The target here is an alphaproteobacterial protein from the aminotransferase class I/II fold family, whose enzymes use pyridoxal phosphate as a cofactor. The sequence may be just one domain of the enzyme. The binder is a nanobody, a single antibody domain that makes contact mainly through three loops, CDR1, CDR2 and CDR3. Both chains are numbered sequentially from the first residue shown, not by an antibody scheme.

Target sequence: VVAGVRAALRHLKADGAPRRALAARAASIKAGMQRLRLPVLPSPSHILPVMIGDAATARAVTDALMDEHGVYIQPVNFPTVPRGTERLRVTPTPLHSDDDEDHLLQALAAVWADNADWRRFSAAALRTVEPA

Starting binder: QVQLVETGGGLVQAGGSLRLSCAASGNISRINSMGWYRQAPGKQRELVAAITRRGRTDYADSVQGRFTISRDNAKNAVYLQMNSLTPEDTAVYFCNAEVLRRGRGPSFEDYWGQGTQVTVSS

The two are predicted to dock like this:
Amino acid sequence: VVAGVRAALRHLKADGAPRRALAARAASIKAGMQRLRLPVLPSPSHILPVMIGDAATARAVTDALMDEHGVYIQPVNFPTVPRGTERLRVTPTPLHSDDDEDHLLQALAAVWADNADWRRFSAAALRTVEPA
Amino acid sequence: QVQLVETGGGLVQAGGSLRLSCAASGNISRINSMGWYRQAPGKQRELVAAITRRGRTDYADSVQGRFTISRDNAKNAVYLQMNSLTPEDTAVYFCNAEVLRRGRGPSFEDYWGQGTQVTVSS
């Protein structure tokens, strides 16, 4: 994983192809997450934040993804973000394959299907971060 | 395939109450959540309330505190208790079930009932 990160950084410095590949992968994953009706926050970067709204829930989702599917997605909790706006941070890389993406989407689908409460809870929390 | 049958609609005076029921049948083991949507003449269908298998609920702001969704897992049914009704609640109410379609490119799919008319007279 560390080697993959260093290789991606060198590509970004050399030409625009890795940046275009990263943007394409991020868009593809985002579309898949939207088909699963996950509450994806707007982001100016390739990072895809998924609103959760509770630190304990974010940890439970992170643990389920890792323990059941071998997928690590970073939780972001208070105090890094305000209470009630805790979220997961999905971080695509330009080296992710179509199979990596499918694995990620299958894991998200399985975890949220088994715990549909988390999807509904997360959607409700999304309202708390939008300006009135 | 999932079939949804609504009952309980009708005409009621403003300030009154109604209870809608929706029974699910068919391939119900794949239902992730159920809920109610409504559509008034000339408007888009909108979420009213949803409930998951484990009982978490979500409500539209316009009905919060007046409507209550509940679920009977043994009967595969959901209910919408509608109190303090106003003419703005007049609409066709549709039962909805969300089902996960598994496989490559997973997605949620919606199944709908036929709709039941709720009319609130002023």

The site on the target is mostly helical and chemically mixed. Acidic residues (E68, D98, D102, D114) lie among basic ones (R35, R37, R119), with nonpolar ground between them: L36, L105, A109, A113 and W118. In the starting model, the binder's CDR2 arginines R54 and R56 work around the target's D114, N115 and D117. In CDR3, E98 and D110 form salt bridges with target arginines, R104 pairs with D99 and D102, and P106 and F108 pack near L36.

Everything below, structures and outcomes alike, is computed rather than measured: the complexes are predicted, and each design is judged on its modelled interface.

## D58W and F108L

Does the D58W, F108L variant bind more tightly than the starting design, our first current lead, in the predictions? In CDR2, D58 only grazes the target's R120. In CDR3, F108 packs on L36, R37 and R119 and shares a backbone hydrogen bond with R35.

Yes, tighter binding is predicted, and this becomes the current lead. W58 now packs on R119 and R120, while L108 keeps L36 and R37 but gives up the other contacts. The binder also shifts its pose. A plausible reason is the broad aromatic surface W58 adds, though the two mutations aren't separated.

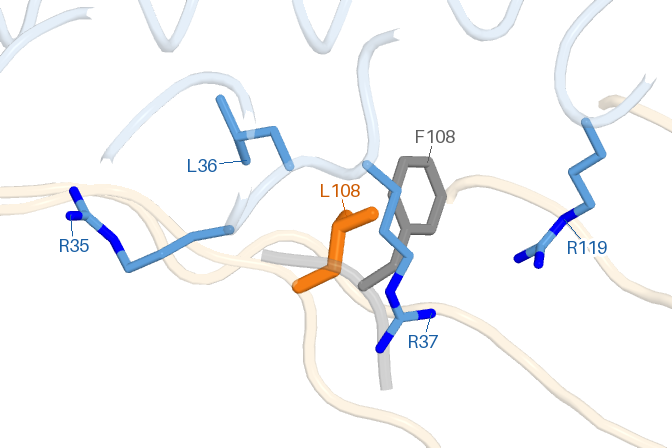
F108L near target residues R35, L36, R37 and R119, with the old side chain in gray, the new one in orange and the target in blue. In every panel, a dashed line is a polar contact in that particular model; the text follows the consensus of the predictions, so the two can differ.

## S33Y and R102N

Imagine a binder that differs from the current lead only by S33Y in CDR1 and R102N in CDR3. How would its predicted affinity compare? S33 has no steady contact, and R102 packs on the target's Q106.

Much lower, according to the model, so the current lead stays. Y33 does find A113 and R119, but N102 hardly reaches Q106, and L47 and T52 lose contacts elsewhere. The shorter N102 may be part of the problem, but the contacts don't fully explain so large a drop.

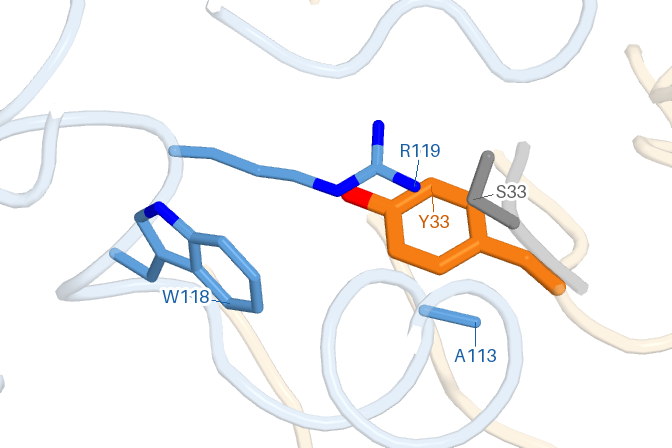
S33Y beside target residues A113, W118 and R119.

## E98I, P106G and L108Y

Is this CDR3 trio a predicted upgrade over the current lead? E98 forms salt bridges with the target's R37 and R119. P106 packs on D102, L105 and Q106 and makes a backbone hydrogen bond to R35. L108 packs on L36 and R37.

No, it's a steep predicted downgrade, and it isn't carried forward. The model can't place the altered loop with confidence, so there are no new contacts to read. E98I does swap a negative charge for a neutral side chain beside two arginines, which probably hurts, but the three mutations share the blame.

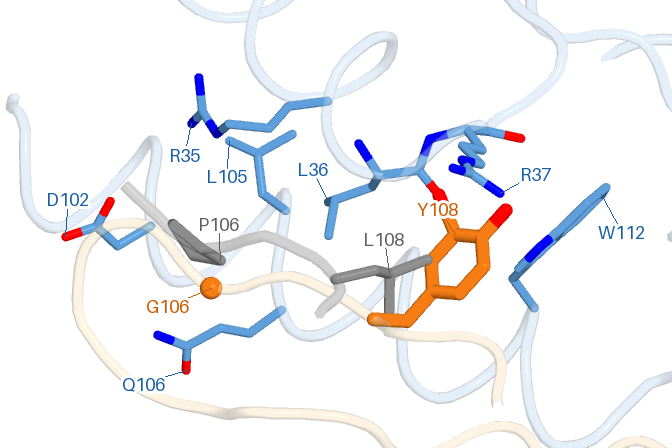
L108Y and P106G, with target residues R35, L36, R37, D102, L105 and Q106 among those drawn.

## R102K, L108D and D110P

Does this set cost us anything in predicted binding? R102 packs on Q106, L108 on L36 and R37, and D110 forms a salt bridge with R37.

Yes, a great deal of binding is lost in the prediction, and the current lead is unchanged. No reliable placement emerges for the new side chains. L108D puts a charge where a nonpolar side chain had rested against L36, a likely mismatch, though D110P also removes a salt bridge.

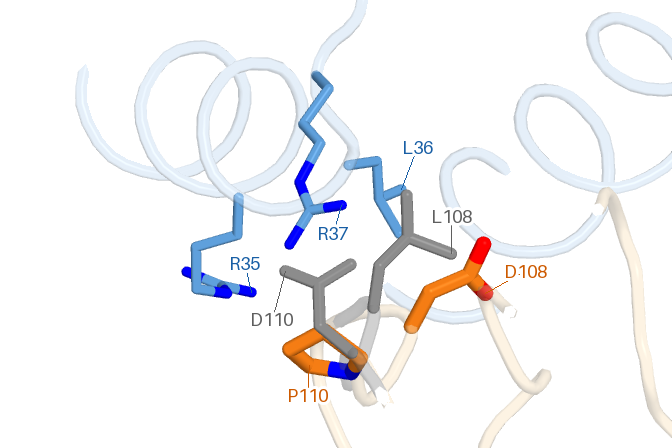
L108D and D110P laid onto the earlier design's pose, near target residues R35, L36 and R37.

## E98D and G103S

Is predicted binding worse or better with E98D and G103S? E98 bridges to R37 and R119, while G103 makes a backbone hydrogen bond to Q106.

Worse, though not drastically, so the current lead holds. S103 keeps its backbone hydrogen bond. D98 has the same charge as glutamate on a shorter side chain, and it now only brushes R37, W118 and R119. That lost reach is the likeliest reason, though W58 also lets go of R119.

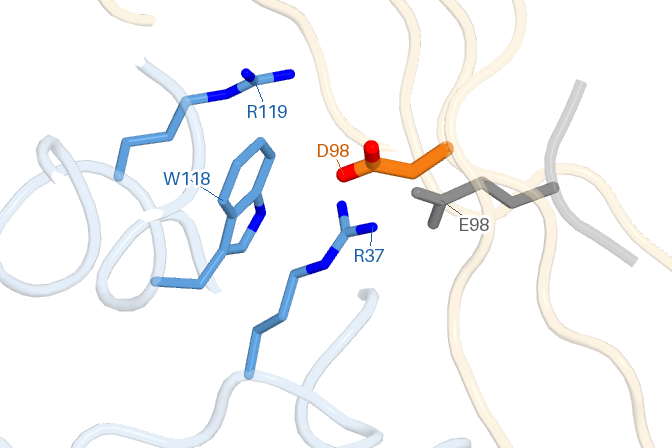
E98D near target residues R37, W118 and R119.

## S33I, R56K and S107T

Does the S33I, R56K, S107T variant bind more tightly than the current lead, as modelled? S33 still lacks a steady contact. R56, in CDR2, packs on N115 and hydrogen-bonds to its backbone. S107, in CDR3, packs on R35.

Yes, it's predicted to bind more tightly, and all three mutations are carried forward. I33 packs on A113 and W118, K56 moves to D117, and T107 touches R35 and L36 only lightly. The nonpolar I33 suits its new neighbors and may drive the gain, but nothing here isolates it.

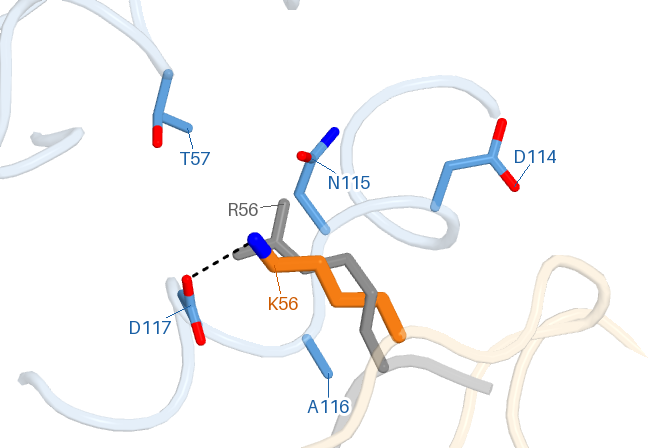
R56K near target residues T57, D114, N115, A116 and D117.

## R102N and L108D

Take the new current lead and change only R102N and L108D. How would the predicted affinity compare? R102 packs on Q106, and L108 sits against L36 and R37.

Far lower, and the current lead stays put. The model offers no trustworthy position for either new residue. The likely trouble is again a charged aspartate facing nonpolar L36, but N102 came along too, so the effect can't be pinned on one position.

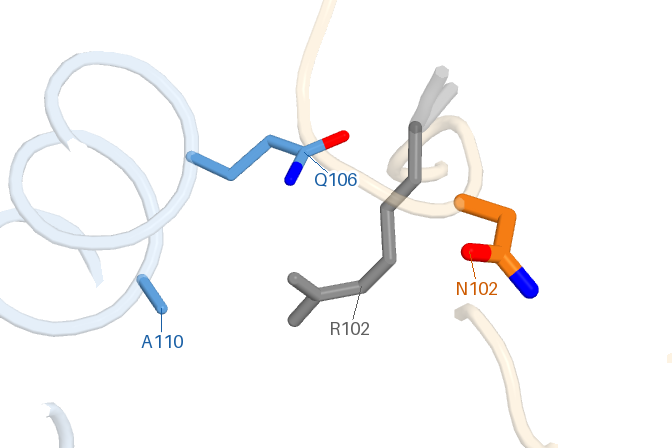
R102N laid onto the earlier design's pose, near target residues Q106 and A110.

## I33W, R54Y and L108Q

Is this trio, one mutation in each CDR, a predicted upgrade? I33 packs on A113 and W118. R54 forms salt bridges with E68 and D114. L108 packs on L36 and R37.

No, it's a severe downgrade in the model, and it's set aside. None of the three new side chains settles into a confident position. R54Y removes a positive charge that had two acidic partners, a probable loss, but the other two mutations may matter just as much.

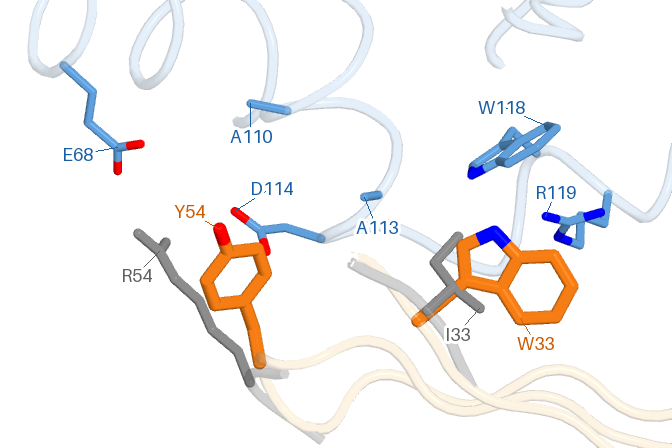
R54Y and I33W laid onto the earlier design's pose, near target residues E68, A110, A113, D114, W118 and R119.

## R102F, G103S and R104Y

Do these three neighboring CDR3 mutations cost us predicted binding? R102 packs on Q106, and G103 makes a backbone hydrogen bond to the same residue. R104 is busier, with salt bridges to D99 and D102 and a hydrogen bond to the backbone of D98.

Yes, heavily, so the current lead remains. F102 still packs on Q106, but S103 and Y104 have no steady contact. Tyrosine can't replace arginine's positive charge in this acidic patch, which probably accounts for much of the loss.

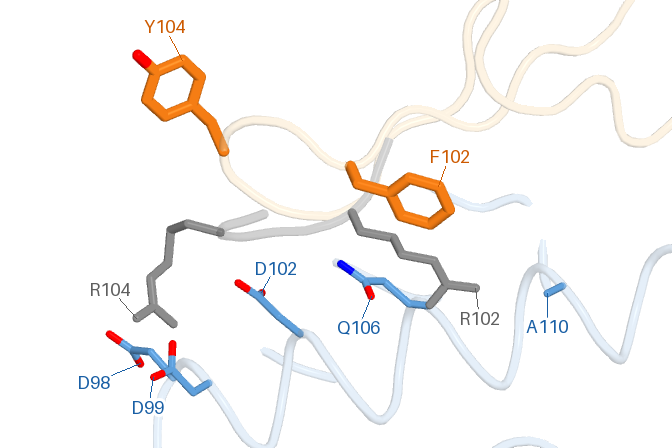
R104Y and R102F near target residues D98, D99, D102, Q106 and A110.

## L100P and D110G

Is predicted binding better or worse with L100P and D110G? L100 packs on A109, and D110 holds its salt bridge with R37.

Much worse, and neither mutation is kept. The new loop has no confidently modelled position. Proline and glycine both change how freely a backbone can move, so a disturbed CDR3 is a reasonable suspicion, but the contacts can't confirm it.

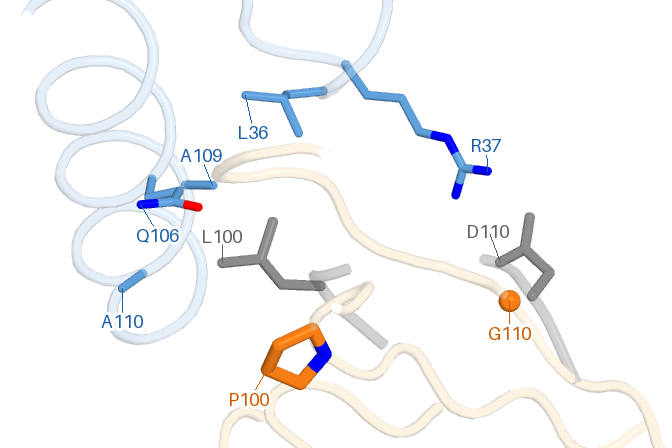
L100P and D110G laid onto the earlier design's pose, near target residues L36, R37, Q106, A109 and A110.

## W58L and L108Y

Does the W58L, L108Y variant bind more tightly than the current lead in the predictions? W58 packs on R119, and L108 on L36 and R37.

No, predicted binding is far weaker, and the current lead survives. Y108 actually looks well connected: it keeps L36 and R37 and adds backbone hydrogen bonds with R35 and R37. L58, however, only grazes R120, and R54 loses its salt bridge with E68. The smaller, non-aromatic side chain at 58 is one likely cause.

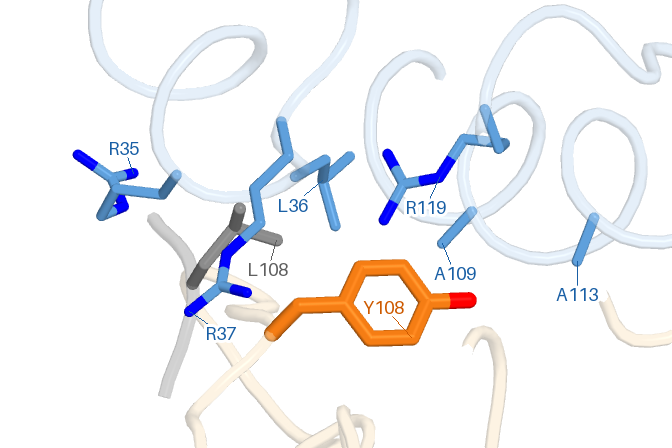
L108Y with the old binder laid onto the new pose, near target residues R35, L36, R37, A109, A113 and R119.

## K56R and W58F

Imagine the current lead with K56R and W58F, both in CDR2. How would its predicted affinity compare? K56 packs on D117, and W58 on R119.

Comparable, with no real change, so the current lead isn't replaced. R56 packs on D114 and hydrogen-bonds to the backbone of A116, while F58 packs on D117 and W118. Each mutation preserves the character of its position, one positive and the other aromatic, which may be why the prediction holds steady.

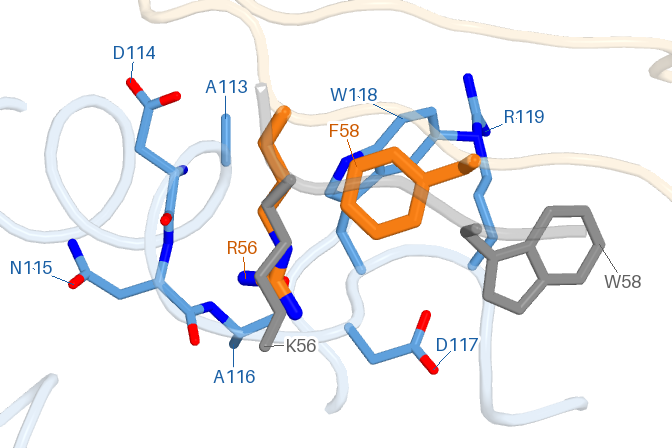
K56R and W58F near target residues A113, D114, N115, A116, D117, W118 and R119.

## I33L, R54D and R102V

Is this combination a predicted upgrade over the current lead? I33 packs on A113 and W118, R54 bridges to E68 and D114, and R102 packs on Q106.

No, it's a downgrade, plain but not extreme, and the current lead stays. V102 still packs on Q106, while L33 loses steady contact. D54 now places a negative charge close to the target's D114. That repulsion likely contributes, alongside the lost contact at 33.

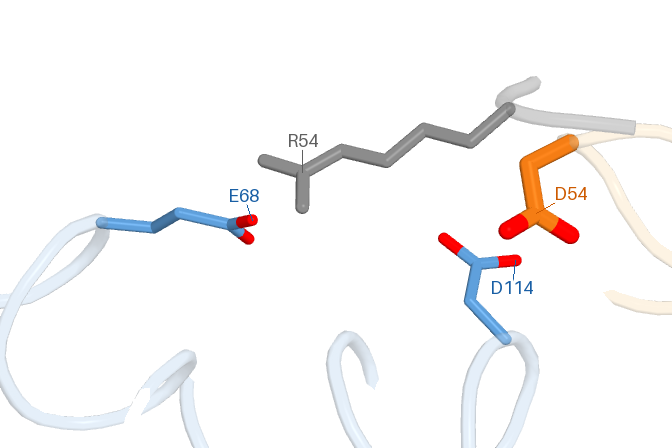
R54D near target residues E68 and D114.

## R54N and P106Y

Does swapping in R54N and P106Y cost us predicted binding? R54 has its salt bridges with E68 and D114. P106 packs on D102, L105 and Q106, with a backbone hydrogen bond to R35.

Yes, the predicted loss is large, and the current lead is untouched. Neither new residue can be placed confidently. Asparagine is neutral, so it can't form R54's salt bridges, a likely part of the loss. How much belongs to P106Y is unknown.

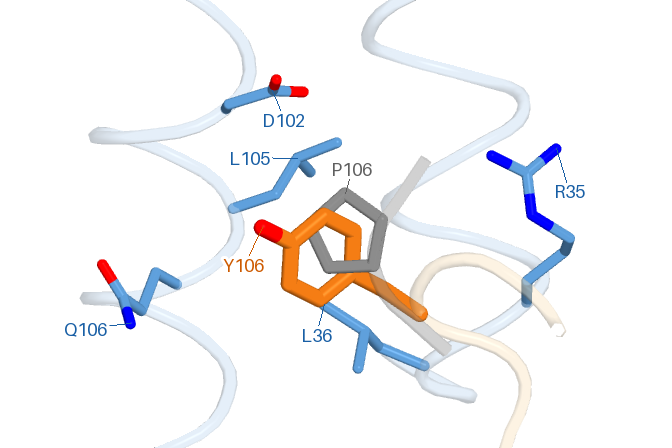
P106Y near target residues R35, L36, D102, L105 and Q106.

## R102Y, P106I and T107L

Is predicted binding better or worse with these three CDR3 mutations? R102 packs on Q106, P106 has the contacts just described, and T107 lightly touches R35 and L36.

Far worse, so none is adopted. The new side chains do make contact: Y102 with Q106, I106 with L36, L105 and Q106, and L107 with R35. But the backbone hydrogen bonds from 103, 105 and 106 all disappear. Losing those polar links probably outweighs the extra nonpolar contact.

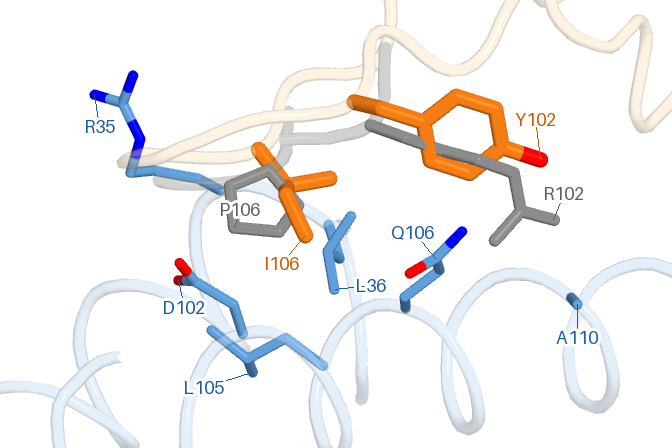
P106I and R102Y near target residues R35, L36, D102, L105, Q106 and A110.

## R54K and D110Q

Does the R54K, D110Q variant bind more tightly than the current lead, as predicted? R54 forms salt bridges with E68 and D114, and D110 forms one with R37.

Yes, tighter binding is predicted, and both mutations join the current lead. K54 keeps the bridge to E68 and still packs on D114, so its positive charge continues to suit this acidic spot. Q110 has no steady contact, and E98 loses its bridge to R37. T52 and W58 now pack on W118, but the contacts don't show clearly where the gain comes from.

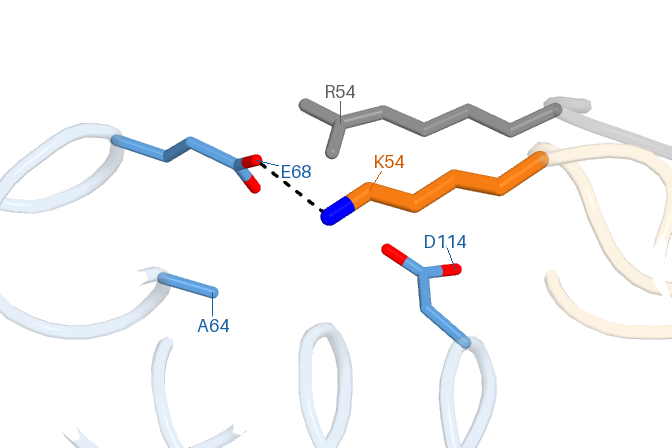
R54K near target residues A64, E68 and D114.

## N32D and V99I

Change only N32D in CDR1 and V99I in CDR3. How would the predicted affinity compare with the current lead's? N32 packs on A113, and V99 has no steady contact.

Lower, by a clear but moderate margin, so the current lead stands. D32 still packs on A113, and I99 remains without a steady contact. The pose shifts, though. K54 gains a salt bridge with D114 while R30 loses its own, along with its contact with A110. That rearrangement may explain the drop, but the direct contacts don't.

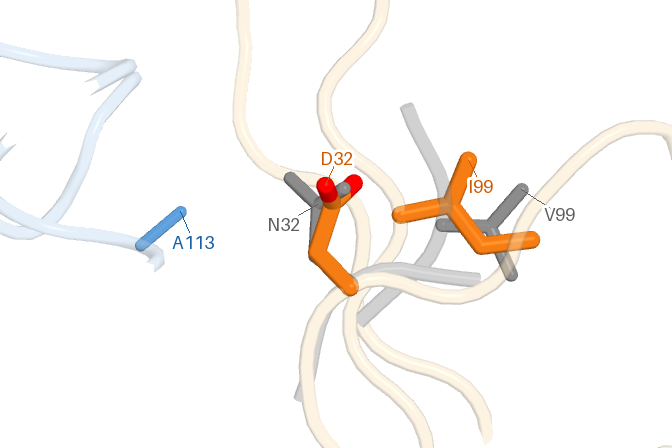
N32D and V99I with the old binder laid onto the new pose, near target residue A113.

## T52V and P106S

Is the T52V, P106S pair a predicted upgrade? T52, in CDR2, packs on D114 and W118. P106 packs on D102, L105 and Q106 and makes its backbone hydrogen bond to R35.

No, it's a sharp predicted downgrade, and the current lead is kept. The model gives no dependable view of either new residue. Serine is smaller and more polar than proline, so weaker packing near L105 is a fair guess, but T52V can't be cleared.

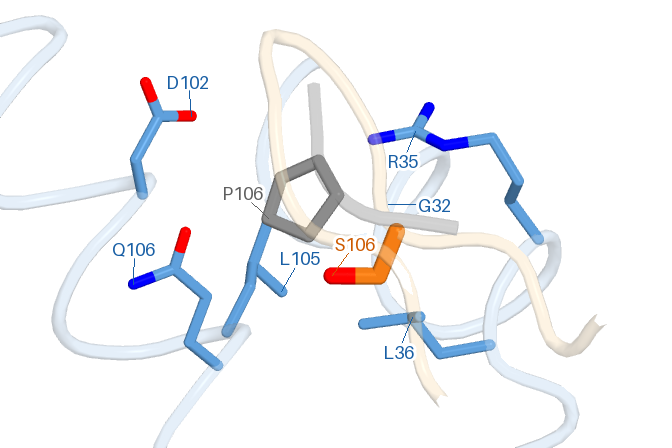
P106S laid onto the earlier design's pose, near target residues G32, R35, L36, D102, L105 and Q106.

## The design that comes out ahead

The overall best is the design that gained R54K and D110Q, on top of D58W, F108L, S33I, R56K and S107T. It's predicted to be far better than the starting binder, and its modelled interface is confident. Whether it really binds is unknown.

Final binder: QVQLVETGGGLVQAGGSLRLSCAASGNISRINIMGWYRQAPGKQRELVAAITRKGKTWYADSVQGRFTISRDNAKNAVYLQMNSLTPEDTAVYFCNAEVLRRGRGPTLEQYWGQGTQVTVSS

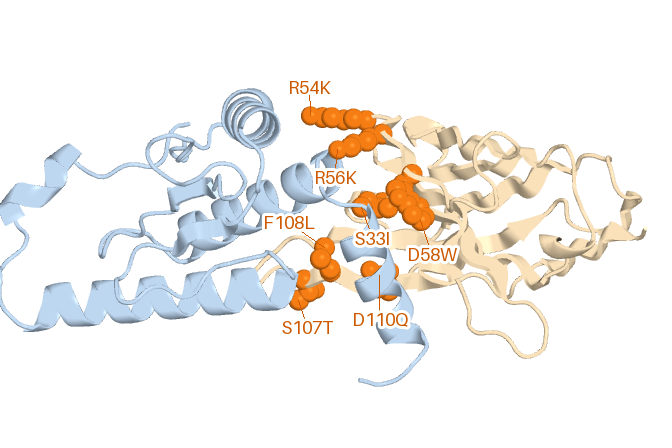
The whole final complex, with the target in pale blue, the binder in pale orange and the side chains that differ from the start as orange spheres.

## What this target wants from a binder

The predictions favor a binder that matches each patch of this site in kind. Around the target's E68 and D114, position 54 wants a positive charge. Lysine and arginine both serve, while every design with aspartate, asparagine or tyrosine there fell back, always with other mutations alongside. Position 56 accepts either lysine or arginine. In CDR3, R104 meets D98 and D102, and its one replacement, tyrosine, came with a large predicted loss.

Near W118, the favored side chains are nonpolar or aromatic. Isoleucine serves at 33, where the designs with tyrosine, tryptophan or leucine all lost ground. At 58, tryptophan and phenylalanine look interchangeable, while leucine appeared in a much weaker design.

At the tip of CDR3, keep P106 and L108. Glycine, tyrosine, isoleucine and serine at 106 all came with large predicted losses, as did tyrosine, aspartate and glutamine at 108. Good contacts alone didn't rescue Y108 or I106. G103 and G105 add backbone hydrogen bonds to Q106 and D102, so the shape of the loop probably matters as much as its side chains.

Some lessons are softer. No replacement for R102 appeared in a winning design, yet several still packed on Q106, so the reason is unclear. E98 did better than aspartate or isoleucine while it was bridging to target arginines, but it isn't among the main contacts of the final model. D110 could give way to glutamine alongside R54K, though not to proline or glycine in the combinations tried.

What to avoid, then, is negative charge near D114, charged or polar side chains against L36, and changes that unsettle CDR3. Most mutations arrived in groups, so these are leanings for the next design, not rules.